# Computed Effects of Antibody Mutations at the Helix and Loop Surface of an HPr Domain

## Starting design and how it sits

The target was an HPr domain-containing protein from Planctomycetota, possibly one domain of a longer protein. The binder was an antibody Fv, with heavy-chain residues marked H: and light-chain residues marked L:. Numbering runs sequentially along each chain shown.

Target sequence: MAGSEPKVTRTVVVNNCEGVHARAATLIAELVRRFDSRVKLANHSDRVEGTDVLQILSLGAAQGEELVIEATGHDAEKVLEALARLFADSFAEN

Starting Fv sequence: VH: QVQLVESGGGLIQPGGSLRLSCAASGFTFSSYHMSWVRQAPGKGLEWVSVILTNGQTYYADSVKGRFTISRDNSKNTLYLQMNSLRAEDTAVYYCARLGKKGYTFEYWGQGTLVTVSS VL: QSALTQPPSASGSPGQSVTISCTGTSSDIGGYDSVSWYQQHPGKAPKLMIYEVSKRPSGVPDRFSGSKSGNTASLTVSGLQAEDEADYYCSSFDSTNVRLVFGGGTKLTVL

Predicted complex (target, then binder):
Amino acid sequence: MAGSEPKVTRTVVVNNCEGVHARAATLIAELVRRFDSRVKLANHSDRVEGTDVLQILSLGAAQGEELVIEATGHDAEKVLEALARLFADSFAEN
Amino acid sequence: QVQLVESGGGLIQPGGSLRLSCAASGFTFSSYHMSWVRQAPGKGLEWVSVILTNGQTYYADSVKGRFTISRDNSKNTLYLQMNSLRAEDTAVYYCARLGKKGYTFEYWGQGTLVTVSS
Amino acid sequence: QSALTQPPSASGSPGQSVTISCTGTSSDIGGYDSVSWYQQHPGKAPKLMIYEVSKRPSGVPDRFSGSKSGNTASLTVSGLQAEDEADYYCSSFDSTNVRLVFGGGTKLTVL
């Protein structure tokens, strides 16, 4: 019996010109809170909680940068798909 | 073990400028978001500003455009540059370290008093 | 006015329980588990008593407890003692404005 659930991961690209700024970080955190899975976002140097707007902002993710989204929980695939759509839609921005 | 020591407070006229410093020790300074919180005499706590580990900054509406938070990780020091001071900026200014989890003010200095009086 | 609403005062006798409320909105208290509570004695810096709604840092007695329901957070001080007489502030993250906010404070008097 496993002591922990495996991580499900997905790479996303920041497409919007302003990057992961305050509104984008808030949308990410609000989306993640709708699911039961624990979510983290990572760049080359940092791994942050997907529910913490200040941590997400501290990633400094700019247009063209990749982030790895990690999820653990029963709805992990669903939250990753929702986040992938949010990034692909450029947080409903240009 | 964690220690935050504010300095630079004093008496200043309206329209003046003042720079506050907060010397930090007992922890890896660069790994924490840092904040200023103020308290006017006899009043409640008011969040002023935060600076993130990557240097990004956020401000309360009451101070935007007048105050600048900064940090020097090589000196373990947090700063607050206050310009265009007003009487309502009179307060004790606390330096605070945010927790790595949640949105908490885990450790506080003893504060430095800024009095803006005409 | 303060972003979060607290009663200006509360009181109780030694050994009783007192609950202090903190009401915000769905963008702060209701939306996140970011509520923290601070105790401040006269002339002193605030001290963290509760974080993440209901968690106690090391060294805080278990007679201090926190909870929330909807947009209202509560701090309960049970077994009230004279040294609990202080000002108490709630705090939360406000996602709408991307800022940290405090309640107006509650003066707790031990009778």

Every structure and every binding effect described here was predicted by computation; none was measured.

The modelled site combined helical target residues, including Ala22, Thr26, Glu30, Arg33 and Val53 to Ser58, with loop residues Thr51, Asp52 and Gly60. The heavy chain covered the Val53–Ser58 side. In CDR-H2, H:Leu52 packed on target Leu54, Leu57 and Ser58, H:Tyr58 packed on Leu57, and the side chains of H:Asn54 and H:Gln56 hydrogen-bonded to the backbone of Ser58 and Leu57. In CDR-H3, H:Tyr103 packed on Asp52 and Leu54 and bonded to the backbone of Val53, while the backbone of H:Lys100 bonded to Gln55.

The light chain reached the neighboring helix. In CDR-L1, L:Asp33 formed a salt bridge with target Arg33, on which L:Tyr32 also packed. In CDR-L3, L:Phe93 packed on Val53 and Leu54, L:Val98 packed on Ala22, and the backbone of L:Ser95 bonded to Thr26.

## H:Tyr58→Phe with H:Gly102→Ala

This double mutant was predicted to weaken binding, so the parent stayed as it was. H:Tyr58 had packed on target Leu57 from CDR-H2, and H:Gly102, in CDR-H3, had only grazed Asp52. Neither replacement could be placed reliably in the model. Phe lacks the hydroxyl of Tyr, and Ala adds a methyl group to Gly, but the contacts do not show which change mattered.

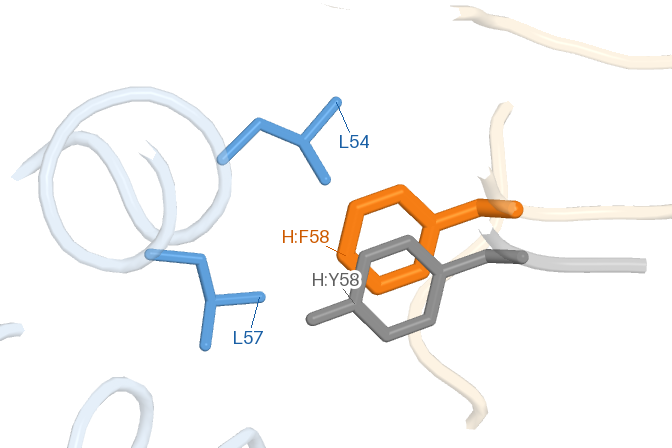
H:Tyr58→Phe near target Leu54 and Leu57, with the old side chain gray, the new one orange and the target's residues blue. Each close-up shows one of several predicted models, with close polar atoms joined by dashes; a bond that most other predictions lack is treated as absent in the text.

## L:Asp33→Glu with L:Phe93→Tyr

Predicted affinity decreased sharply for this pair, and neither mutation was kept. In the parent, L:Asp33 paired its negative charge with target Arg33, while L:Phe93 packed on Val53 and Leu54. The mutant's pose was too uncertain to show what Glu or Tyr did instead. One possible reason is that Tyr brought a polar hydroxyl to an apolar patch, though the longer Glu may have contributed.

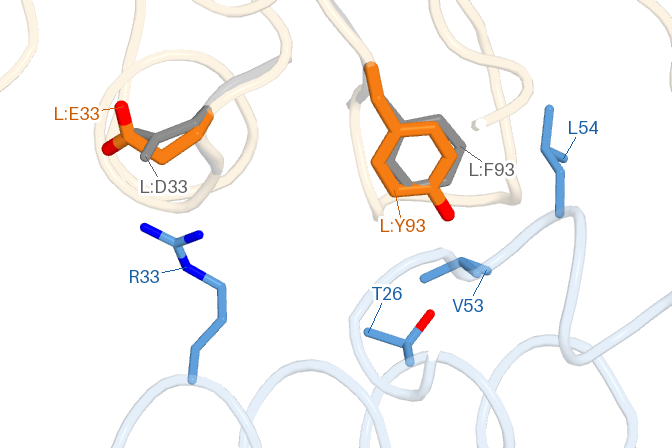
L:Phe93→Tyr and L:Asp33→Glu, laid onto the earlier design's pose, near target Thr26, Arg33, Val53 and Leu54.

## H:Leu52→Pro with H:Tyr58→Arg

Together these CDR-H2 mutations were computed to be strongly unfavorable, and the parent was retained. H:Leu52 had packed on target Leu54, Leu57 and Ser58, with H:Tyr58 beside it on Leu57. No trustworthy contacts were modelled for either new residue. A likely problem was the charge of Arg facing apolar Leu57, but the effect of Pro was not separated.

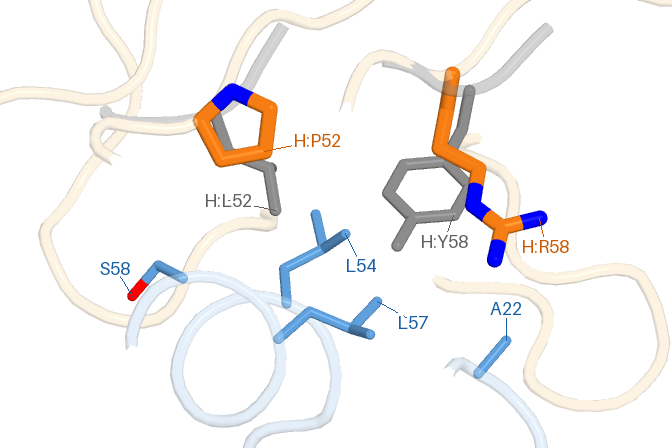
H:Leu52→Pro and H:Tyr58→Arg near target Ala22, Leu54, Leu57 and Ser58.

## H:Leu52→Phe

This single mutation was predicted to weaken binding greatly, leaving the parent unchanged. The original Leu sat against target Leu54, Leu57 and Ser58; the position of its Phe replacement was not predicted with confidence. Since Phe is also apolar, its larger size is the more likely difficulty.

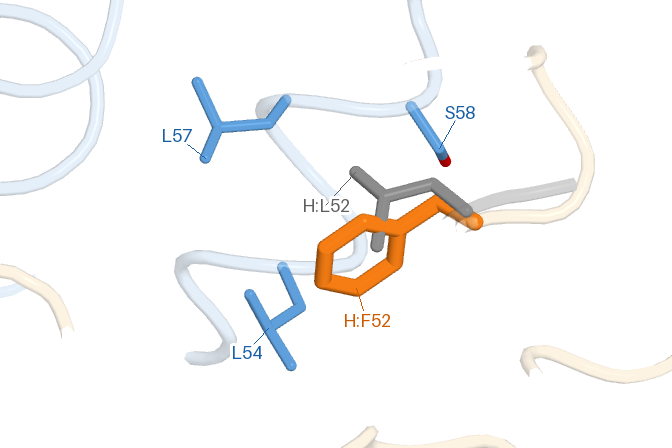
H:Leu52→Phe, laid onto the earlier design's pose, near target Leu54, Leu57 and Ser58.

## H:Tyr58→Lys with L:Asp33→Ala

The double mutant was computed to be highly unfavorable and was not carried forward. It replaced the aromatic residue packed on target Leu57 with a charged one, and removed the acid that bridged to Arg33. Neither new side chain had a reliable modelled position. A positive charge beside Leu57 was probably a poor match, but the separate cost of losing L:Asp33 remained unknown.

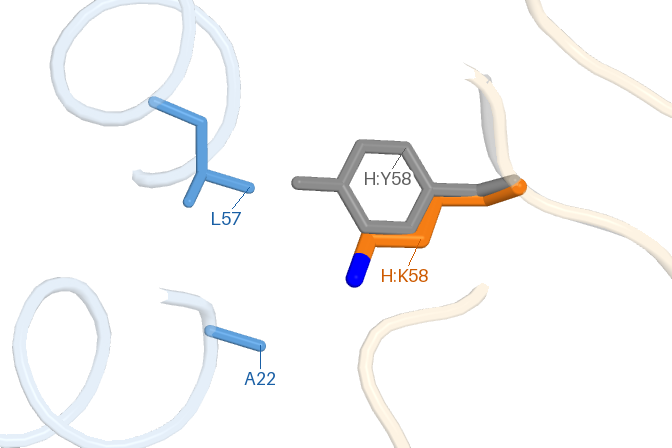
H:Tyr58→Lys, laid onto the earlier design's pose, near target Ala22 and Leu57.

## H:Leu98→Phe

This CDR-H3 mutation was predicted to strengthen binding greatly, and H:Phe98 became part of the parent. The original Leu had merely brushed target Leu54, whereas Phe packed against it. The larger aromatic side chain probably supplied more apolar contact. The gain came despite loss of the backbone hydrogen bond from L:Ser95 to Thr26.

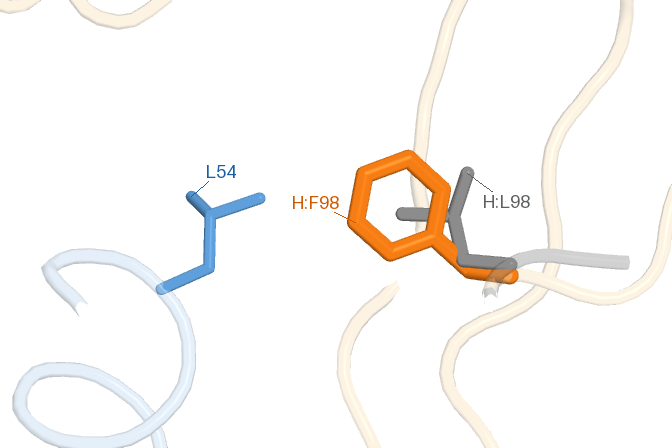
H:Leu98→Phe near target Leu54.

## H:Leu52→Lys with H:Gln56→Trp

Against the H:Phe98 parent, this pair caused a large predicted decrease in affinity and was dropped. H:Leu52 had packed on target Leu54, Leu57 and Ser58, while the side chain of H:Gln56 bonded to the backbone of Leu57. The model could not settle where Lys or Trp lay. Charge at position 52 was a plausible fault among these leucines, although Trp may have added to it.

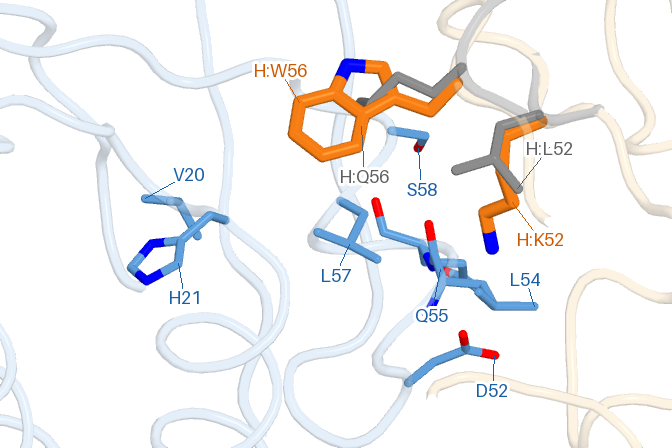
H:Leu52→Lys and H:Gln56→Trp, laid onto the earlier design's pose, near target residues including Leu54, Gln55, Leu57 and Ser58.

## L:Tyr32→Arg with L:Ser95→Thr

Predicted affinity was essentially unchanged by this pair, so the parent stayed in place. L:Tyr32 had packed on target Glu30 and Arg33; L:Arg32 instead formed a salt bridge with Glu30. L:Ser95 had scarcely met Thr26, whereas L:Thr95 packed on Thr26 and Val53 and bonded to Thr26 through both backbone and side chain. H:His33 also gained packing on Leu54. These additions brought no net predicted gain, perhaps because L:Arg32 placed a like charge near target Arg33.

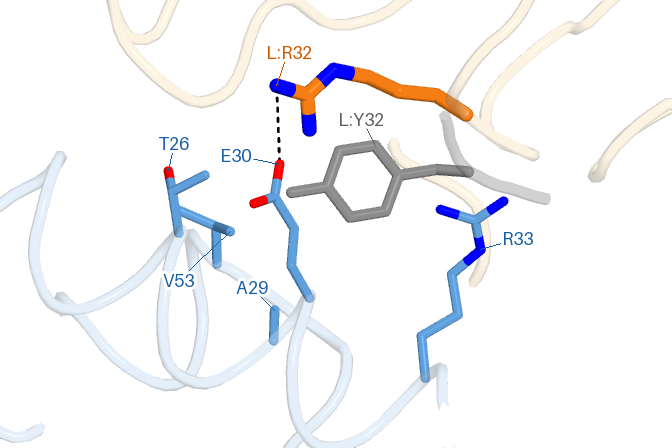
L:Tyr32→Arg near target Thr26, Ala29, Glu30, Arg33 and Val53.

## H:Gln56→Ile

On its own, this mutation was predicted to weaken binding strongly, and the parent kept its Gln. The Gln side chain had hydrogen-bonded to the backbone of target Leu57; Ile made only slight contact there. The likely reason is polarity, because an Ile side chain cannot form that bond.

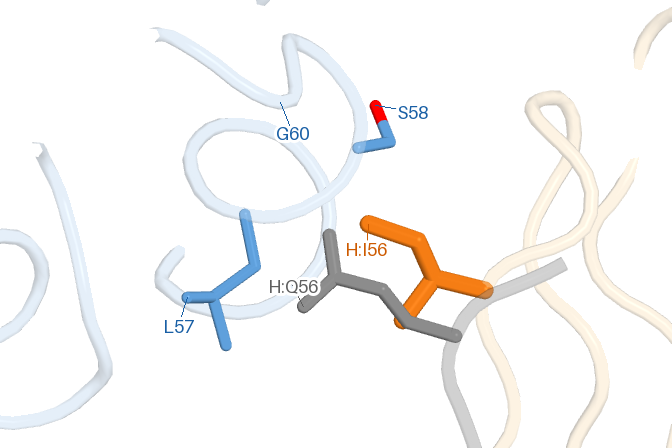
H:Gln56→Ile near target Leu57, Ser58 and Gly60.

## H:His33→Arg

This CDR-H1 mutation was computed to be very unfavorable and was not adopted. H:His33 had lightly touched target Leu54, Gln55 and Ser58, but the placement of Arg was unclear. Its greater size and firm positive charge probably suited this spot beside Leu54 poorly.

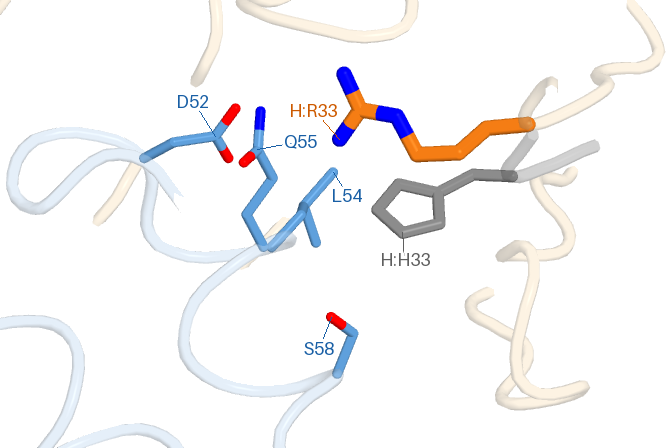
H:His33→Arg near target Asp52, Leu54, Gln55 and Ser58.

## H:Tyr103→Gln with L:Ser95→Leu

The pair was predicted to reduce affinity severely, so the parent remained. H:Tyr103 had packed on target Asp52 and Leu54 and bonded to the backbone of Thr51 and Val53. H:Gln103 kept only a hydrogen bond to Asp52. L:Leu95 gained packing on Thr26, while H:Gln56 lost its bond to the backbone of Leu57. Loss of the aromatic surface at H:103 probably contributed, but the pair does not isolate it.

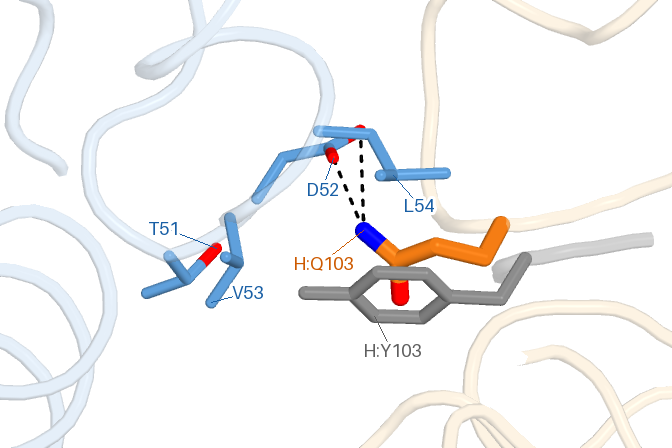
H:Tyr103→Gln near target Thr51, Asp52, Val53 and Leu54.

## L:Tyr32→Phe with L:Thr96→Ile

This double mutant was predicted to strengthen binding, and both mutations were carried forward. L:Tyr32 had packed on target Glu30 and Arg33; L:Phe32 reached those residues plus Thr26, Ala29 and Val53. At position 96, neither Thr nor Ile held a lasting target contact. The less polar Phe may have suited the wider packing, but Ile's share cannot be separated.

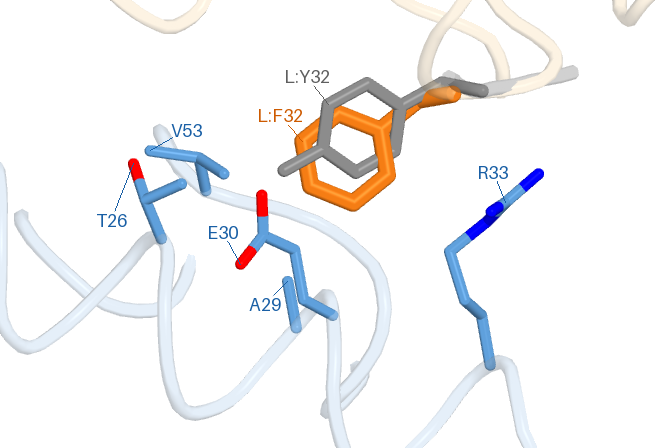
L:Tyr32→Phe near target Thr26, Ala29, Glu30, Arg33 and Val53.

## H:Tyr103→Leu with L:Ser95→Phe

Relative to the parent with H:Phe98, L:Phe32 and L:Ile96, predicted binding was about level, and neither mutation was retained. H:Leu103 packed on target Val53 and Leu54 but lost the bonds to the backbone of Thr51 and Val53. L:Phe95 packed on Ala22, Arg23 and Thr26. The binder also shifted: H:Leu52 left Leu57 and Ser58, while H:His33 bonded to Asp52 and packed on Gln55. New apolar contact may have offset the lost bonds.

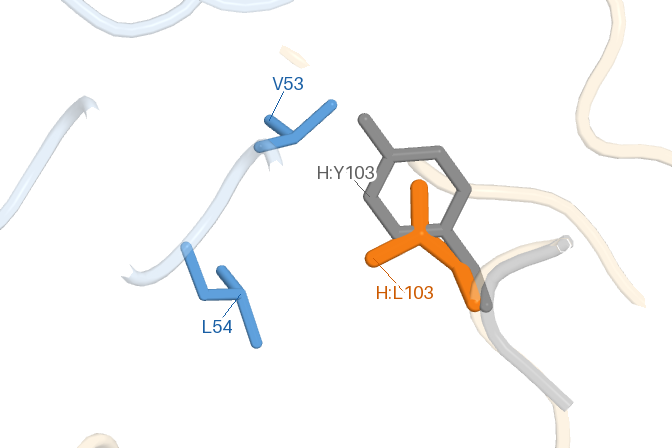
H:Tyr103→Leu near target Val53 and Leu54, with the old binder laid onto the new pose.

## H:Lys100→Phe

This CDR-H3 mutation was predicted to weaken binding, and Lys stayed in the parent. The backbone of H:Lys100 had bonded to target Gln55, which H:Phe100 barely met. The backbone of H:Gly102 gained a bond to Asp52. With one backbone bond lost and another gained, the contacts do not fully explain the decline.

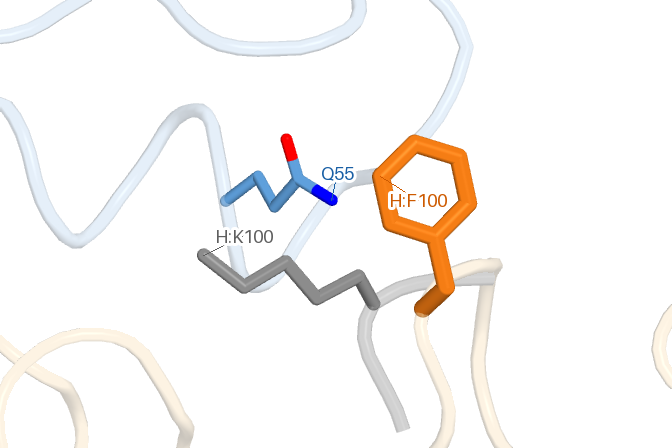
H:Lys100→Phe near target Gln55.

## H:Gln56→Tyr with L:Asp33→Glu

Predicted affinity decreased for this double mutant, and the parent was kept. H:Tyr56 packed on target Ser58 but gave up the Gln bond to the backbone of Leu57. H:Leu52 moved from Leu57 and Ser58 toward Gln55. L:Asp33 now only skimmed Arg33 in the parent, and Glu found no stable contact. The bulk of Tyr may have disturbed H:Leu52, though this pair alone could not show it.

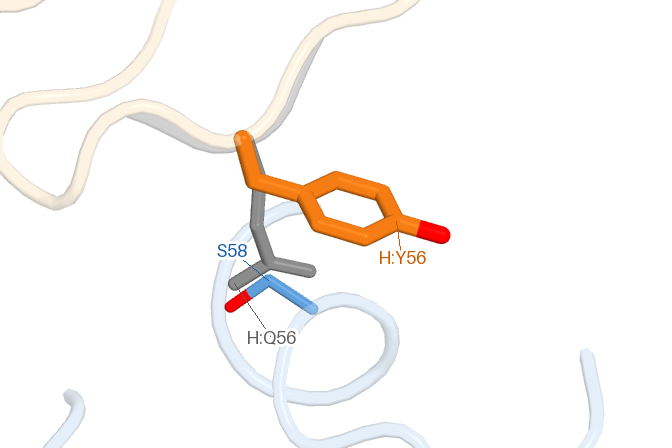
H:Gln56→Tyr near target Ser58, with the old binder laid onto the new pose.

## H:Leu52→Ala with H:Tyr103→Ser

The combination was computed to be strongly unfavorable and was rejected. H:Ala52 kept no lasting contact with target Leu54, Leu57 or Ser58, and H:Ser103 only grazed Arg33. The pose shifted, costing the contacts of H:Asn54 with Ser58 and the bond from H:Gln56 to Leu57. New contacts from H:His33 to Asp52 and from H:Val50 to Leu54 did not compensate. Both replacements were much smaller, which probably left too little packing.

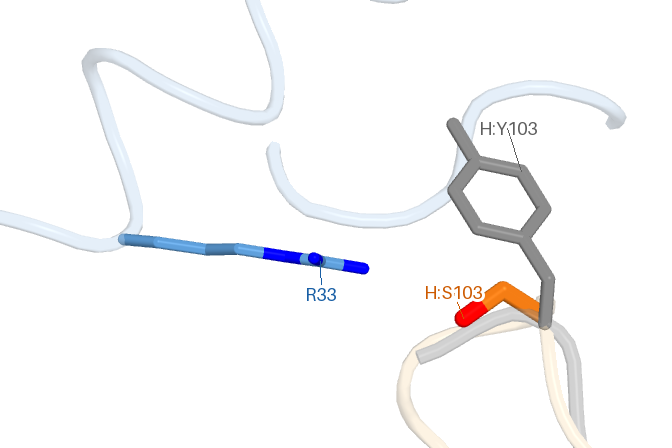
H:Tyr103→Ser near target Arg33, with the old binder laid onto the new pose.

## H:Gln56→Tyr

Tested alone, this mutation was predicted to weaken binding, and Gln was retained. As in the earlier pair, Tyr packed on target Ser58 without the bond to Leu57. H:Leu52 lost its packing on Leu54, Leu57 and Ser58 and moved to Gln55. Tyr was therefore enough to lower predicted affinity without L:Glu33, probably because its bulk displaced H:Leu52.

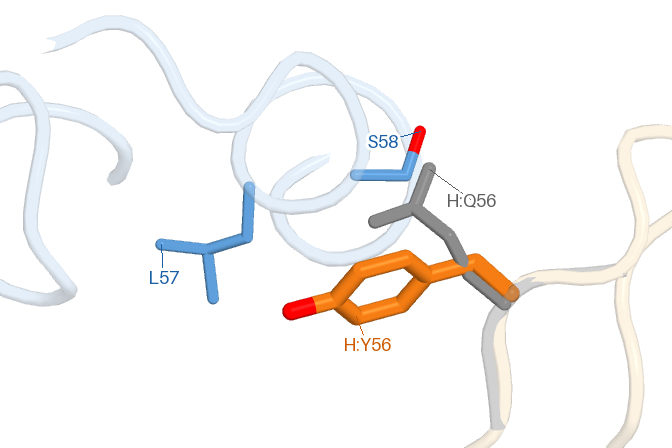
H:Gln56→Tyr near target Leu57 and Ser58, with the old binder laid onto the new pose.

## L:Asp33→Asn with L:Leu100→Phe

This pair was predicted to strengthen binding, and both mutations entered the parent. Their direct contacts do not explain the gain: L:Asn33 had no steady contact, and L:Phe100 grazed target Leu54 much as Leu had. Elsewhere, L:Ser95 gained backbone and side-chain bonds to Thr26, and the backbone of L:Phe32 bonded to Arg33. Against that, H:Gln56 lost its bond to Leu57, L:Gly31 its backbone bond to Arg33, and L:Phe32 its packing on Thr26.

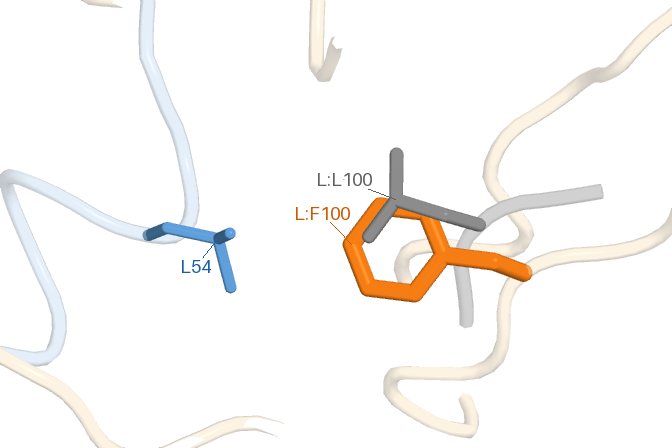
L:Leu100→Phe near target Leu54.

## Final design

The best design overall carried H:Leu98→Phe, L:Tyr32→Phe, L:Thr96→Ile, L:Asp33→Asn and L:Leu100→Phe. Its predicted affinity was far higher than that of the starting design, and its interface was modelled with confidence.

Final Fv sequence: VH: QVQLVESGGGLIQPGGSLRLSCAASGFTFSSYHMSWVRQAPGKGLEWVSVILTNGQTYYADSVKGRFTISRDNSKNTLYLQMNSLRAEDTAVYYCARFGKKGYTFEYWGQGTLVTVSS VL: QSALTQPPSASGSPGQSVTISCTGTSSDIGGFNSVSWYQQHPGKAPKLMIYEVSKRPSGVPDRFSGSKSGNTASLTVSGLQAEDEADYYCSSFDSINVRFVFGGGTKLTVL

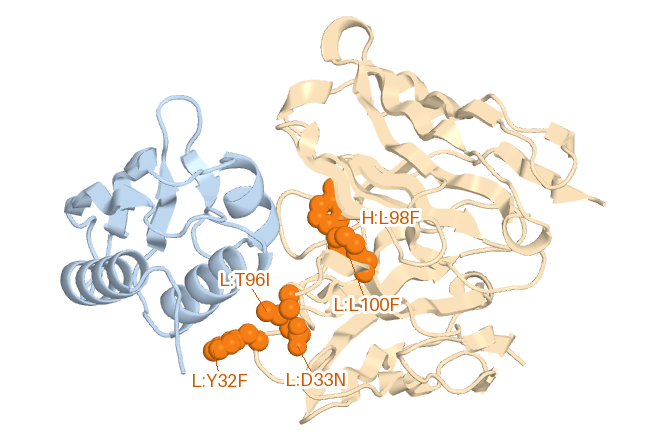
The whole final complex, with the target pale blue, the binder pale orange and the side chains that differ from the start shown as orange spheres.

## What this target wants from a binder

The predictions favor an apolar heavy-chain surface over target Leu54 and Leu57. H:98 gave the clearest lesson: Phe alone brought a large predicted gain by packing on Leu54. H:52 favored Leu; Phe alone was strongly unfavorable, and Pro, Lys and Ala also fared badly, though each came with another mutation. Tyr remained the preferred choice at H:58, where Phe, Arg and Lys were tested only in pairs.

Near the edge of this patch, Gln was favored at H:56 over Ile or Tyr. Its hydrogen bond cannot be the whole reason, since the final design lacked it. Arg at H:33 and Phe at H:100 are best avoided. At H:103, Tyr offers packing and backbone bonds; Leu was tolerated alongside L:Phe95, while Gln and Ser appeared in much weaker pairs.

On the light chain, Phe at L:32 suits target Glu30 and Arg33, and Ile at L:96 packed on Arg23 and Thr26 in the final model, but their benefits were not separated. L:Phe93 is worth keeping against Val53 and Leu54, with the caution that Tyr was tested only beside L:Glu33. A small polar Ser at L:95 can bond to Thr26, although larger residues were not ruled out. An acid at L:33 is not essential: Asn was favorable together with L:Phe100. Overall, the predictions favor well-fitted apolar packing at the center, selected polar contacts around it, and no added positive charge beside the leucines.